# A nanobody against a thiol:disulfide interchange protein

The target, a thiol:disulfide interchange protein from Planctomycetaceae: MKRALCLTALVTLSIFTLSTNSQAAPPFSFSKQAEPELNWQSDLQAAHKVATAQNKPMLLVFGADWCHYCKKLERETLNSKELSTYVNQSFVPVHIDVDKEKKVAQILKVSGLPCTIVLSPNADLLGRIDGFHTASPFHKQLEAARVKHQVIQRASSTAQ

The starting nanobody: EVQLVESGGGLVQAGGSLRLSCAASGRTSSINAMGWFRQAPGKERTFVARIESSDGSTYYADSVKGRFTISRDNAKNTVYLQMNSLKPEDTAIYYCAAIRYTDPYTELYYWGQGTQVTVSS

This is the structural model for those sequences.
């Protein structure tokens, strides 16, 4: 009980550090240009922990602050009413900044932006979407990846 | 293929100025934007400035706004970075980038070899 109260206080104190995001969020930042309804994870490690706990695929959205089509994808596609609800229910979304995560981008062969990659919690490649797309074709590709994850889940549970 | 050659780097005292140049050659008709990035010792490469070929729109990192100016000579496919009021924190290898837009609205990046800028106190 005492340890739980300390953890709760530390979590509330970390919320106050969000004020630094407003200083670092220029007009070209993902966070500046989008009013996200999505449950964005803070980094790939956090996304992996949530994805493992919830048995959901990760949605890795590769971009950068200076990428114009990345901002368009965020604003018009990912934050659309239908797609944001669908993604929150079925995926664990995370932004991957290619300037900060060069090795991750290299391993996944991300050479152009935006790039969206869907991974299982075990890092199986479930889907890859290059470039900007409107919500309907983007949704179709995400659904294909979600179904592929379900197939892998069934195979893994029977192979126990 | 696009080739990029940076020049104009060097050693300068804090408060001084430098002008970087980047000349693009090869298939330059397909370049949609050009920009500058930098990599400080032990850090990742970060964005500095970008200029669009189509309308000349410019974009800057917050850390350089008001001090750095990007400009372009479209006839020469050359981009410039005027760096004023330089600080020791600006010390980095500066990379030129050329950016091509492809279908489906993808940004492809081509990089120069970099030029060293050192700002002494």
């Amino acid at each position: 009980m005492k340890r739980a109260l300390c953890l709760t206080a530390l979590v509330t104190l970390s919320i106050f550090t969000l004020s630094t995001n407003s200083q670092a969020a220029p007009p070209f930042s993902f966070s500046k240009q989008a009013e996200p309804e999505l449950n964005w994870q803070s980094d790939l490690q956090a996304a992996h922990k949530v994805a493992t706990a919830q048995n959901k695929p990760m949605l890795l959205v590769f971009g950068a602050d200076w990428c114009h089509y990345c901002k368009k994808l965020e604003r018009e596609t990912l934050n659309s009413k239908e797609l944001s609800t669908y993604v929150n229910q079925s995926f664990v979304p995370v932004h991957i900044d290619v300037d900060k995560e060069k090795k991750v981008a290299q391993i996944l062969k991300v050479s152009g932006l935006p790039c969206t990659i869907v991974l299982s919690p075990n890092a199986d490649l479930l889907g890859r979407i290059d470039g900007f797309h409107t919500a309907s074709p983007f949704h179709k590709q995400l659904e294909a990846a979600r179904v592929k994850h379900q197939v892998i889940q069934r195979a893994s549970s029977t192979a126990q | 293929e696009v080739q990029l050659v940076e020049s104009g780097g060097g050693l300068v005292q804090a408060g001084g100025s430098l002008r970087l140049s980047c000349a693009a050659s090869g298939r330059t008709s397909s370049i949609n934007a050009m920009g500058w990035f930098r990599q400080a010792p032990g850090k990742e490469r970060t964005f500095v400035a970008r200029i669009e070929s189509s309308d000349g729109s410019t974009y800057y990192a917050d850390s350089v706004k008001g001090r750095f100016t990007i400009s372009r000579d479209n006839a020469k496919n050359t981009v410039y970075l005027q760096m004023n009021s330089l600080k020791p924190e600006d010390t980095a290898i500066y990379y030129c980038a050329a950016i091509r837009y492809t279908d489906p609205y993808t940004e492809l990046y081509y990089w120069g070899q970099g030029t060293q800028v050192t700002v002494s106190s």

The site spans the target's Trp66 to Tyr69, Gly112 and Leu113, and Asp130 to His133, with Lys100 and Lys102 near the nanobody's framework. Numbering runs sequentially along each chain, without an antibody scheme. Every structure and binding effect here is computed, not measured. Each step changes binder residues in the current lead and is compared with it.

## CDR3 along Tyr69 and Phe132

Step 1. What does Tyr59Phe/Tyr101His/Leu108Trp do? Tyr59 in CDR2 has no lasting partner, Tyr101 rests against target Tyr69, and Leu108 grazes target Ser111 and Gly112.

Prediction: It is expected to hurt binding badly, and no reliable pose emerges. Tryptophan may be too bulky at 108, though the effects cannot be separated.

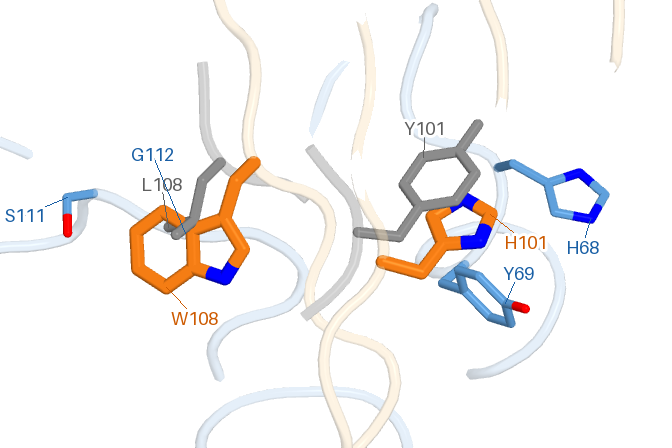
Leu108Trp and Tyr101His near target Tyr69, Ser111 and Gly112, with old side chains gray, new ones orange and target residues blue. Each close-up shows one of several predicted models, with close polar atoms joined by dashes; some don't hold up in repeat predictions, and the text doesn't count them.

Step 2. How does Tyr101Lys/Pro104Gln/Tyr105Phe fare? Both tyrosines meet target Tyr69, and Tyr105 also meets Phe132. Pro104 lies against target Asp130 and His133 and shares a backbone hydrogen bond with Phe132.

Prediction: Affinity is expected to fall, and the binder's placement becomes uncertain. Losing the ring at 101 or proline's stiffness could contribute.

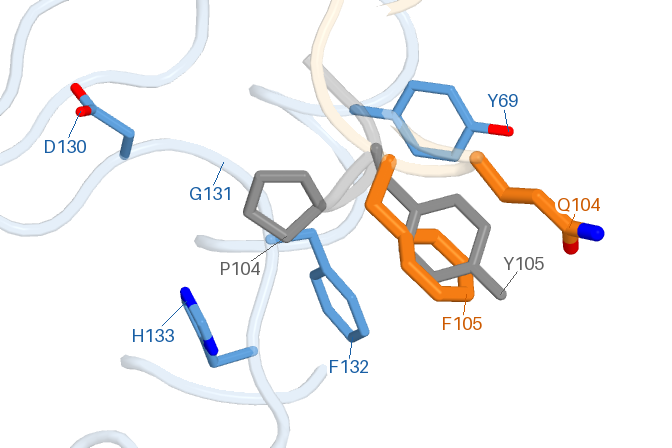
Tyr105Phe and Pro104Gln beside target Tyr69, Asp130, Phe132 and His133.

Step 3. What follows from Tyr105Ile/Glu107Ile? Tyr105 touches the target's aromatic pair, Tyr69 and Phe132. Glu107 sits against target Cys67, hydrogen-bonds to the backbone of His68 and Tyr69, and pairs its own backbone with Leu113.

Prediction: The pair is predicted to impair binding severely, leaving no trustworthy pose. Isoleucine offers neither a ring nor a hydrogen-bond acceptor, a plausible cause.

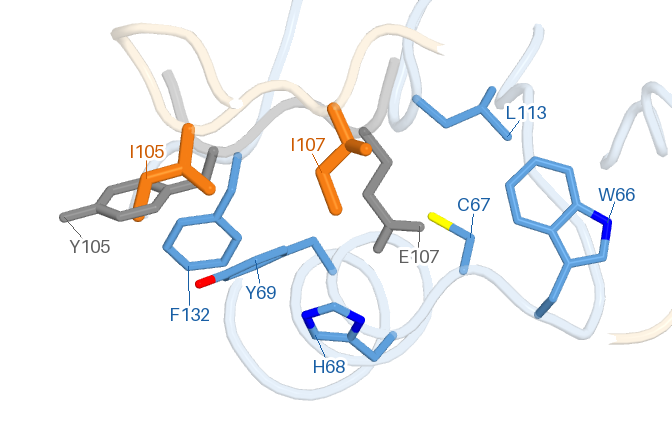
Glu107Ile and Tyr105Ile with target Cys67, His68, Tyr69, Leu113 and Phe132.

Step 4. What about Tyr101His/Pro104Glu/Thr106Val? Tyr101 contacts target Tyr69, Pro104 the stretch from Asp130 to His133, and Thr106 both Gly112 and Leu113.

Prediction: Binding is expected to stay about the same, so the lead stands. His101 still meets target Tyr69, Glu104 only skims the surface, and Val106 touches target Gly112 and Asp130. Framework Arg45 gains a salt bridge to target Asp99. Gains and losses may cancel.

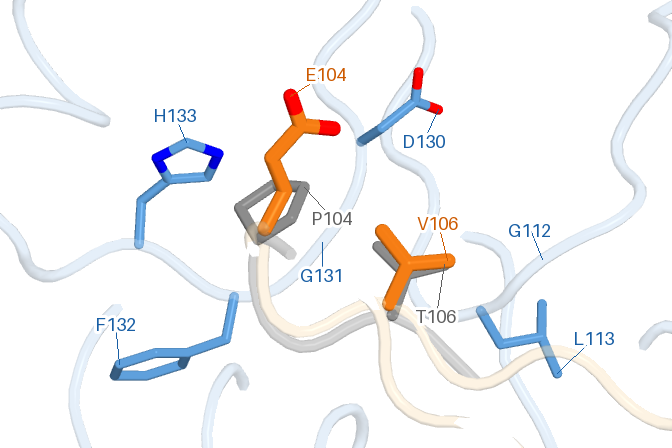
Thr106Val and Pro104Glu near target Gly112, Leu113, Asp130 and Phe132.

Step 5. What happens with Tyr101Pro/Pro104Gly/Tyr105His? The tyrosines flank target Tyr69, while Pro104 and Tyr105 both engage target Phe132.

Prediction: A large loss of affinity is expected, with no dependable pose. Replacing both tyrosines while relocating the proline probably disturbs packing and loop shape together.

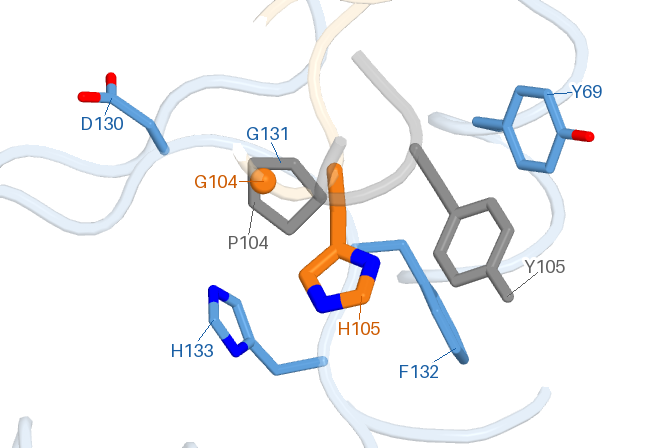
Tyr105His and Pro104Gly beside target Tyr69, Phe132 and His133.

## From Trp66 across to Gly112

Step 6. How does Thr106Val/Tyr109Lys compare? Thr106 lies on target Gly112 and Leu113, and Tyr109 on target Trp66.

Prediction: It is expected to enhance affinity and becomes the current lead. Val106 keeps the Gly112 contact, while Lys109 stays against Trp66 and forms a salt bridge with target Asp99. Binder Ile99 and Leu108 settle onto Trp66 and Gly112, respectively. Framework Phe37 and Phe47 leave Trp66, and Arg45 escapes the like charge of target Lys102. Better charge matching is a likely reason, though neither change is tested alone.

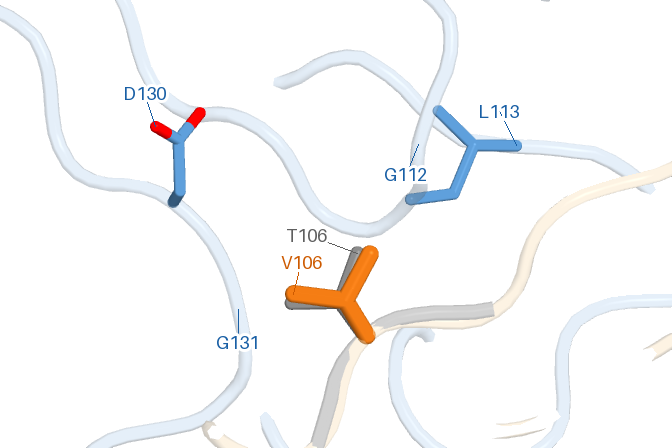
Thr106Val among target Gly112, Leu113, Asp130 and Gly131.

Step 7. What does Glu52Thr/Pro104Asp/Tyr105Ile bring? Glu52 in CDR2 brushes target His68, and Pro104 now only skims target Asp130 to Phe132. Tyr105 contacts target Tyr69 and Phe132, with a backbone hydrogen bond to the latter.

Prediction: These changes are predicted to impair binding greatly, and the pose is unresolved. As in step 3, removing the ring at 105 is a suspect.

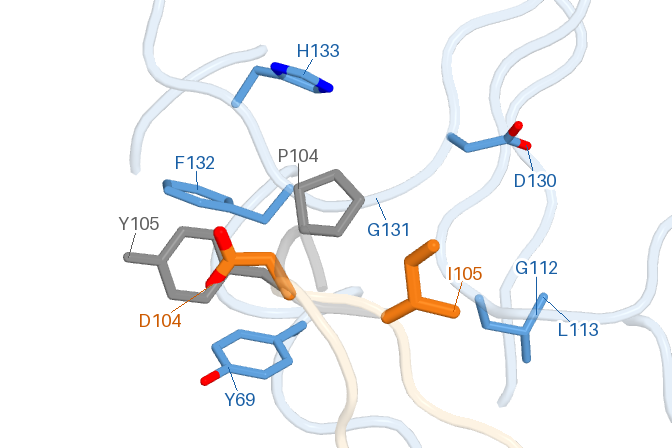
Tyr105Ile and Pro104Asp near target Tyr69, Asp130 and Phe132.

Step 8. And Ile99Leu/Val106Leu/Glu107Arg? Ile99 touches target Trp66, Val106 touches target Gly112, and Glu107 nestles against target Cys67, His68 and Tyr69.

Prediction: Affinity is expected to drop sharply, with no credible placement. Backbone NH groups at the start of a helix, as around target His68, favor an acceptor such as glutamate. Arginine is a donor of opposite charge and probably fits poorly.

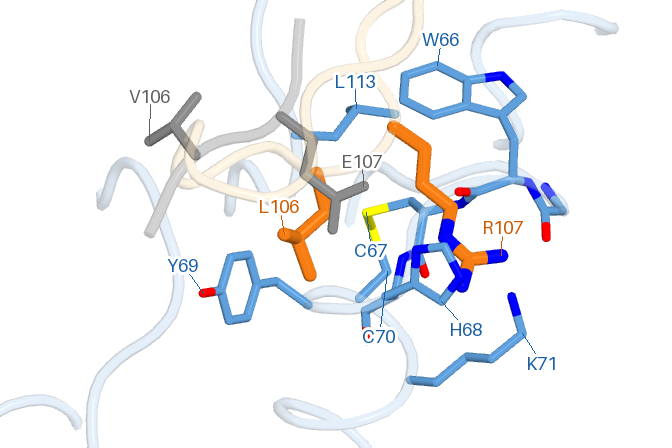
Glu107Arg and Val106Leu, with the variant laid onto the earlier design's pose, near target Cys67, His68, Tyr69 and Leu113.

Step 9. Where does Tyr101Ser/Tyr105Trp/Glu107Phe lead? All three original residues contact target Tyr69, with Glu107 bonding to its backbone.

Prediction: The combination is expected to hurt considerably and yields no clear pose. It alters the whole grip around Tyr69, so no single change can be blamed.

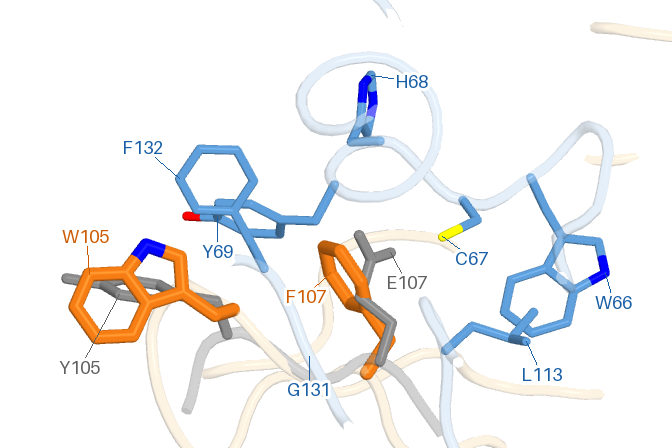
Glu107Phe and Tyr105Trp with target Cys67, His68, Tyr69 and Phe132.

Step 10. What is the effect of Tyr105His/Glu107Asp/Leu108Ile? Tyr105 meets target Tyr69 and Phe132, Glu107 bonds to the target backbone at His68 and Tyr69, and Leu108 rests on target Gly112.

Prediction: It is predicted to impair binding heavily, again without a settled pose. Aspartate keeps the charge but may be too short, and histidine offers less nonpolar surface than tyrosine.

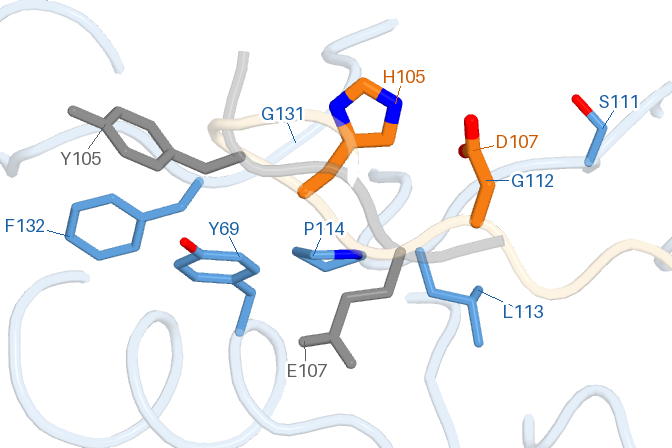
Glu107Asp and Tyr105His near target Tyr69, Leu113 and Phe132.

## CDR2 and the flanks of CDR3

Step 11. How does Glu52Asp/Leu108Glu do? Glu52 lightly touches target His68, and Leu108 lies against target Gly112.

Prediction: It is expected to reduce affinity. Asp52 remains at the fringe of His68 and Glu108 only grazes target Ser111 and Gly112, although binder Arg50 regains a hydrogen bond to the Trp66 backbone. Nonpolar contact seems to be lost without a polar bond at 108 in return.

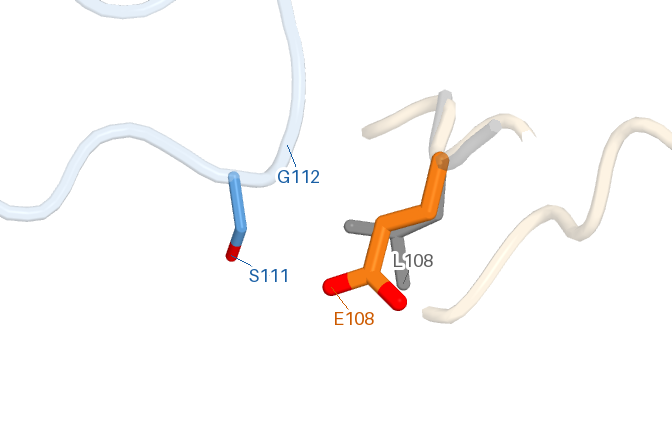
Leu108Glu beside target Ser111 and Gly112.

Step 12. What comes of Ile99Val/Asp103Glu/Leu108Glu? Ile99 contacts target Trp66, Asp103 has no regular partner, and Leu108 contacts target Gly112.

Prediction: This set is predicted to improve binding and becomes the current lead. Val99 stays on Trp66, and Glu103 remains free. Glu108 now touches and hydrogen-bonds to target Ser111, while Glu107 adds a bond to target His68. These bonds may explain the gain, but step 11 suggests that Glu108's value depends on the accompanying changes.

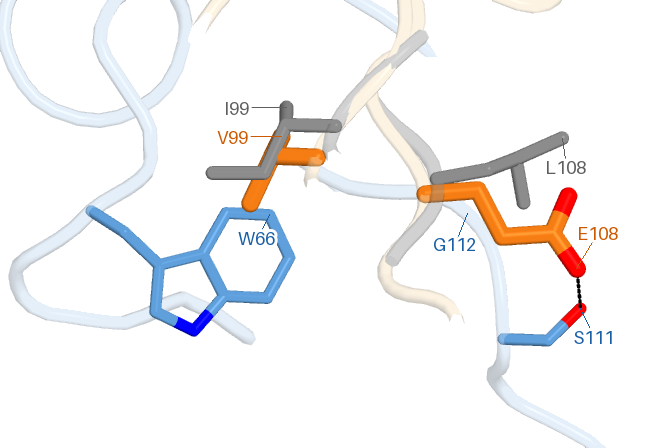
Leu108Glu and Ile99Val with target Trp66, Ser111 and Gly112.

Step 13. What about Ser53Trp/Thr102Ile/Pro104Gly? None of these residues has a persistent target contact in the current lead.

Prediction: The trio is expected to help greatly and is carried forward. Trp53 and Ile102 stay clear of the target, Gly104 skims target Asp130 to Phe132, and Glu108 loses its packing against Ser111 but keeps the hydrogen bond. The contacts do not explain the gain; a more favorable loop shape is one possibility.

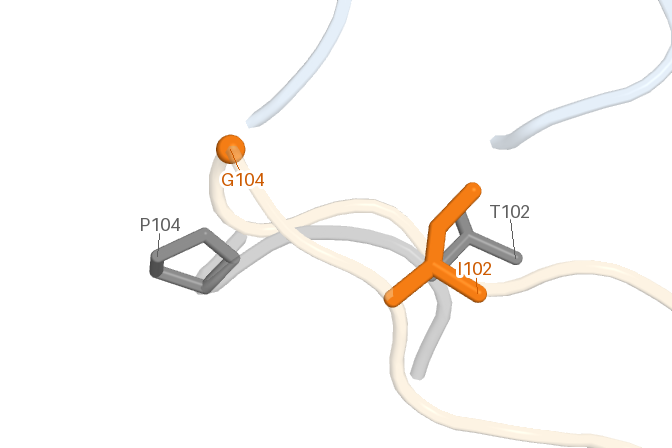
Pro104Gly and Thr102Ile, with the old binder laid onto the new pose and no target residue close enough to draw.

## Around Trp66, His68 and Gly112

Step 14. What does Glu52Asp/Val106Thr/Lys109Glu do? Glu52 now hydrogen-bonds to target His68, Val106 sits on target Gly112, and Lys109 meets target Trp66 and Asp99.

Prediction: It is expected to reduce affinity steeply. Asp52 loses the hydrogen bond, and Thr106 makes only glancing contacts. Glu109 bonds to Trp66 but puts negative charge beside Asp99, and binder Arg45 again nears target Lys102. Binder Phe37 leaves Asp99, and Glu108 lets go of Ser111. Repulsion and lost bonds probably combine.

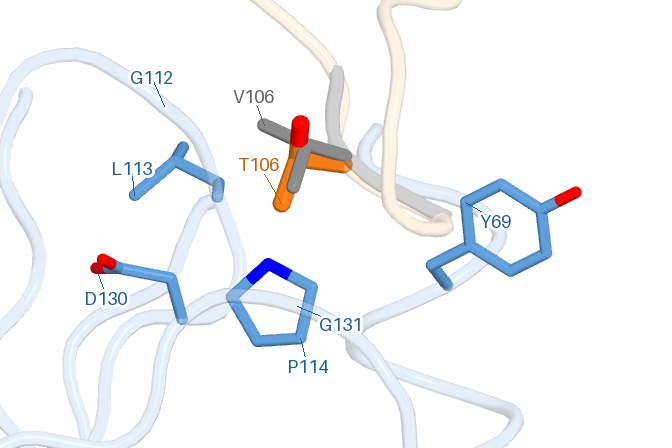
Val106Thr near target Tyr69, Gly112, Leu113 and Asp130.

Step 15. How does Gly104Met/Val106Trp/Glu107Tyr fare? Gly104 brushes target Asp130 to Phe132, Val106 touches target Gly112, and Glu107 bonds to the target backbone at His68, Tyr69 and Leu113.

Prediction: Much weaker binding is expected, and no convincing pose is found. The larger side chains may crowd the site, and the carboxylate at 107 is gone.

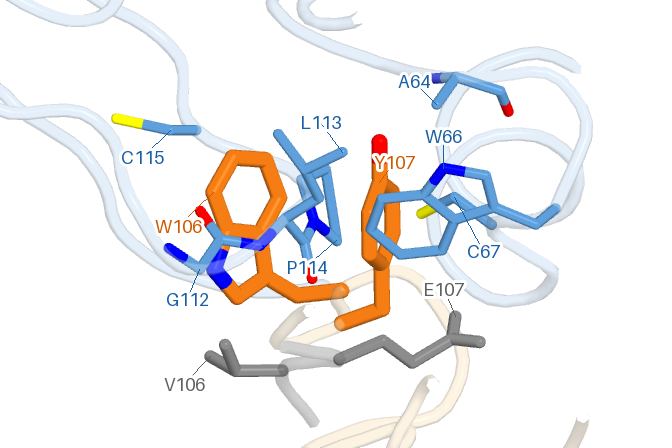
Glu107Tyr and Val106Trp, with the variant laid onto the earlier design's pose, near target Trp66, Cys67, Gly112 and Leu113.

Step 16. What follows from Arg50Gly/Val106Leu? Arg50 in CDR2 lies against target Trp66, and Val106 against target Gly112.

Prediction: The pair is expected to hurt substantially. Gly50 has no lasting contact, while Leu106 spreads over target Gly112, Leu113, Asp130 and Gly131. In the framework, Phe37 loses target Asp99 and Arg45 loses a backbone hydrogen bond with target Lys102. Uncovering Trp66 may be costly, or leucine may push the binder out of position.

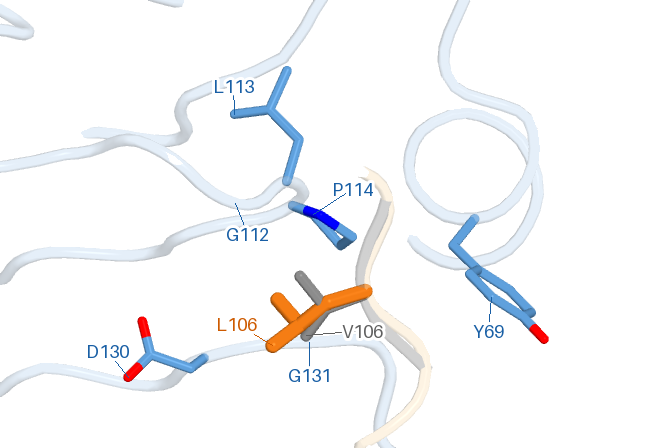
Val106Leu among target Gly112, Leu113, Asp130 and Gly131.

Step 17. What happens with Asn32Arg/Tyr105Phe/Glu108Asn? Asn32 in CDR1 grazes target His68, Tyr105 engages target Tyr69 and Phe132, and Glu108 hydrogen-bonds to target Ser111.

Prediction: It is predicted to impair binding. Arg32 reaches His68 and the target's Trp66 backbone, and Phe105 preserves the tyrosine's contacts. However, Asn108 loses the Ser111 bond, Arg50 leaves Trp66, and the framework contacts with target Asp99 and Lys102 disappear. These losses apparently outweigh the additions.

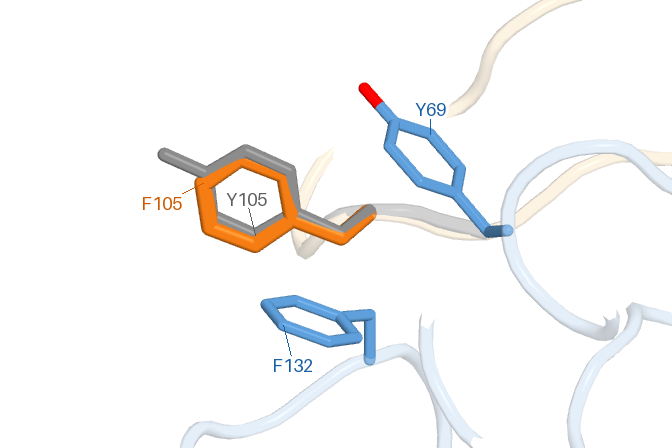
Tyr105Phe with target Tyr69 and Phe132.

## The whole interface

The best design comes from step 13: EVQLVESGGGLVQAGGSLRLSCAASGRTSSINAMGWFRQAPGKERTFVARIEWSDGSTYYADSVKGRFTISRDNAKNTVYLQMNSLKPEDTAIYYCAAVRYIEGYVEEKYWGQGTQVTVSS

It carries Ser53Trp/Ile99Val/Thr102Ile/Asp103Glu/Pro104Gly/Thr106Val/Leu108Glu/Tyr109Lys. Its interface is modelled with confidence, and it is predicted to bind far better than the start.

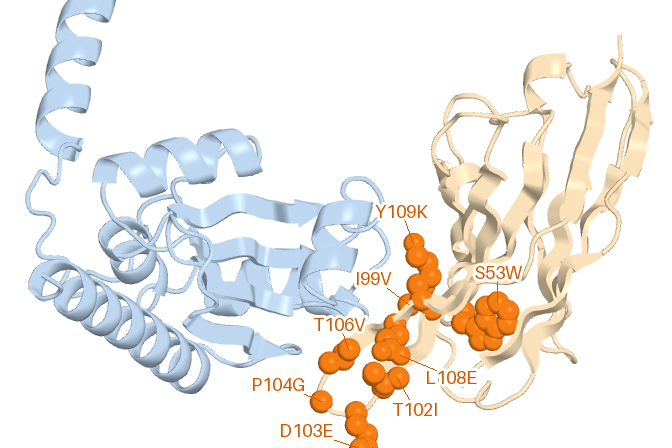
The final complex, with the target pale blue, the binder pale orange and side chains that differ from the start as orange spheres.

## What the target wants

The predictions favor a CDR3 centered on Glu107, which bonds to the target backbone at His68 and Tyr69 and pairs with Leu113. They favor aromatic side chains at binder 101 and 105 against target Tyr69, with Tyr105 also meeting Phe132, and a compact valine at 106 over target Gly112.

Target Trp66 is best covered by binder Arg50, Val99 and Lys109, the lysine also pairing with target Asp99. Binder Glu52 and Glu108 supply hydrogen bonds to target His68 and Ser111, and framework Phe37 and Arg45 meet target Asp99 and Lys102. Trp53, Ile102 and Gly104 are favored as a set, despite little direct contact.

The predictions argue against replacing Glu107, even with aspartate, removing the ring at 105, enlarging 106, shortening Glu52, stripping Arg50 or placing an acid at 109. Because every step combines changes, each of these preferences remains an inference.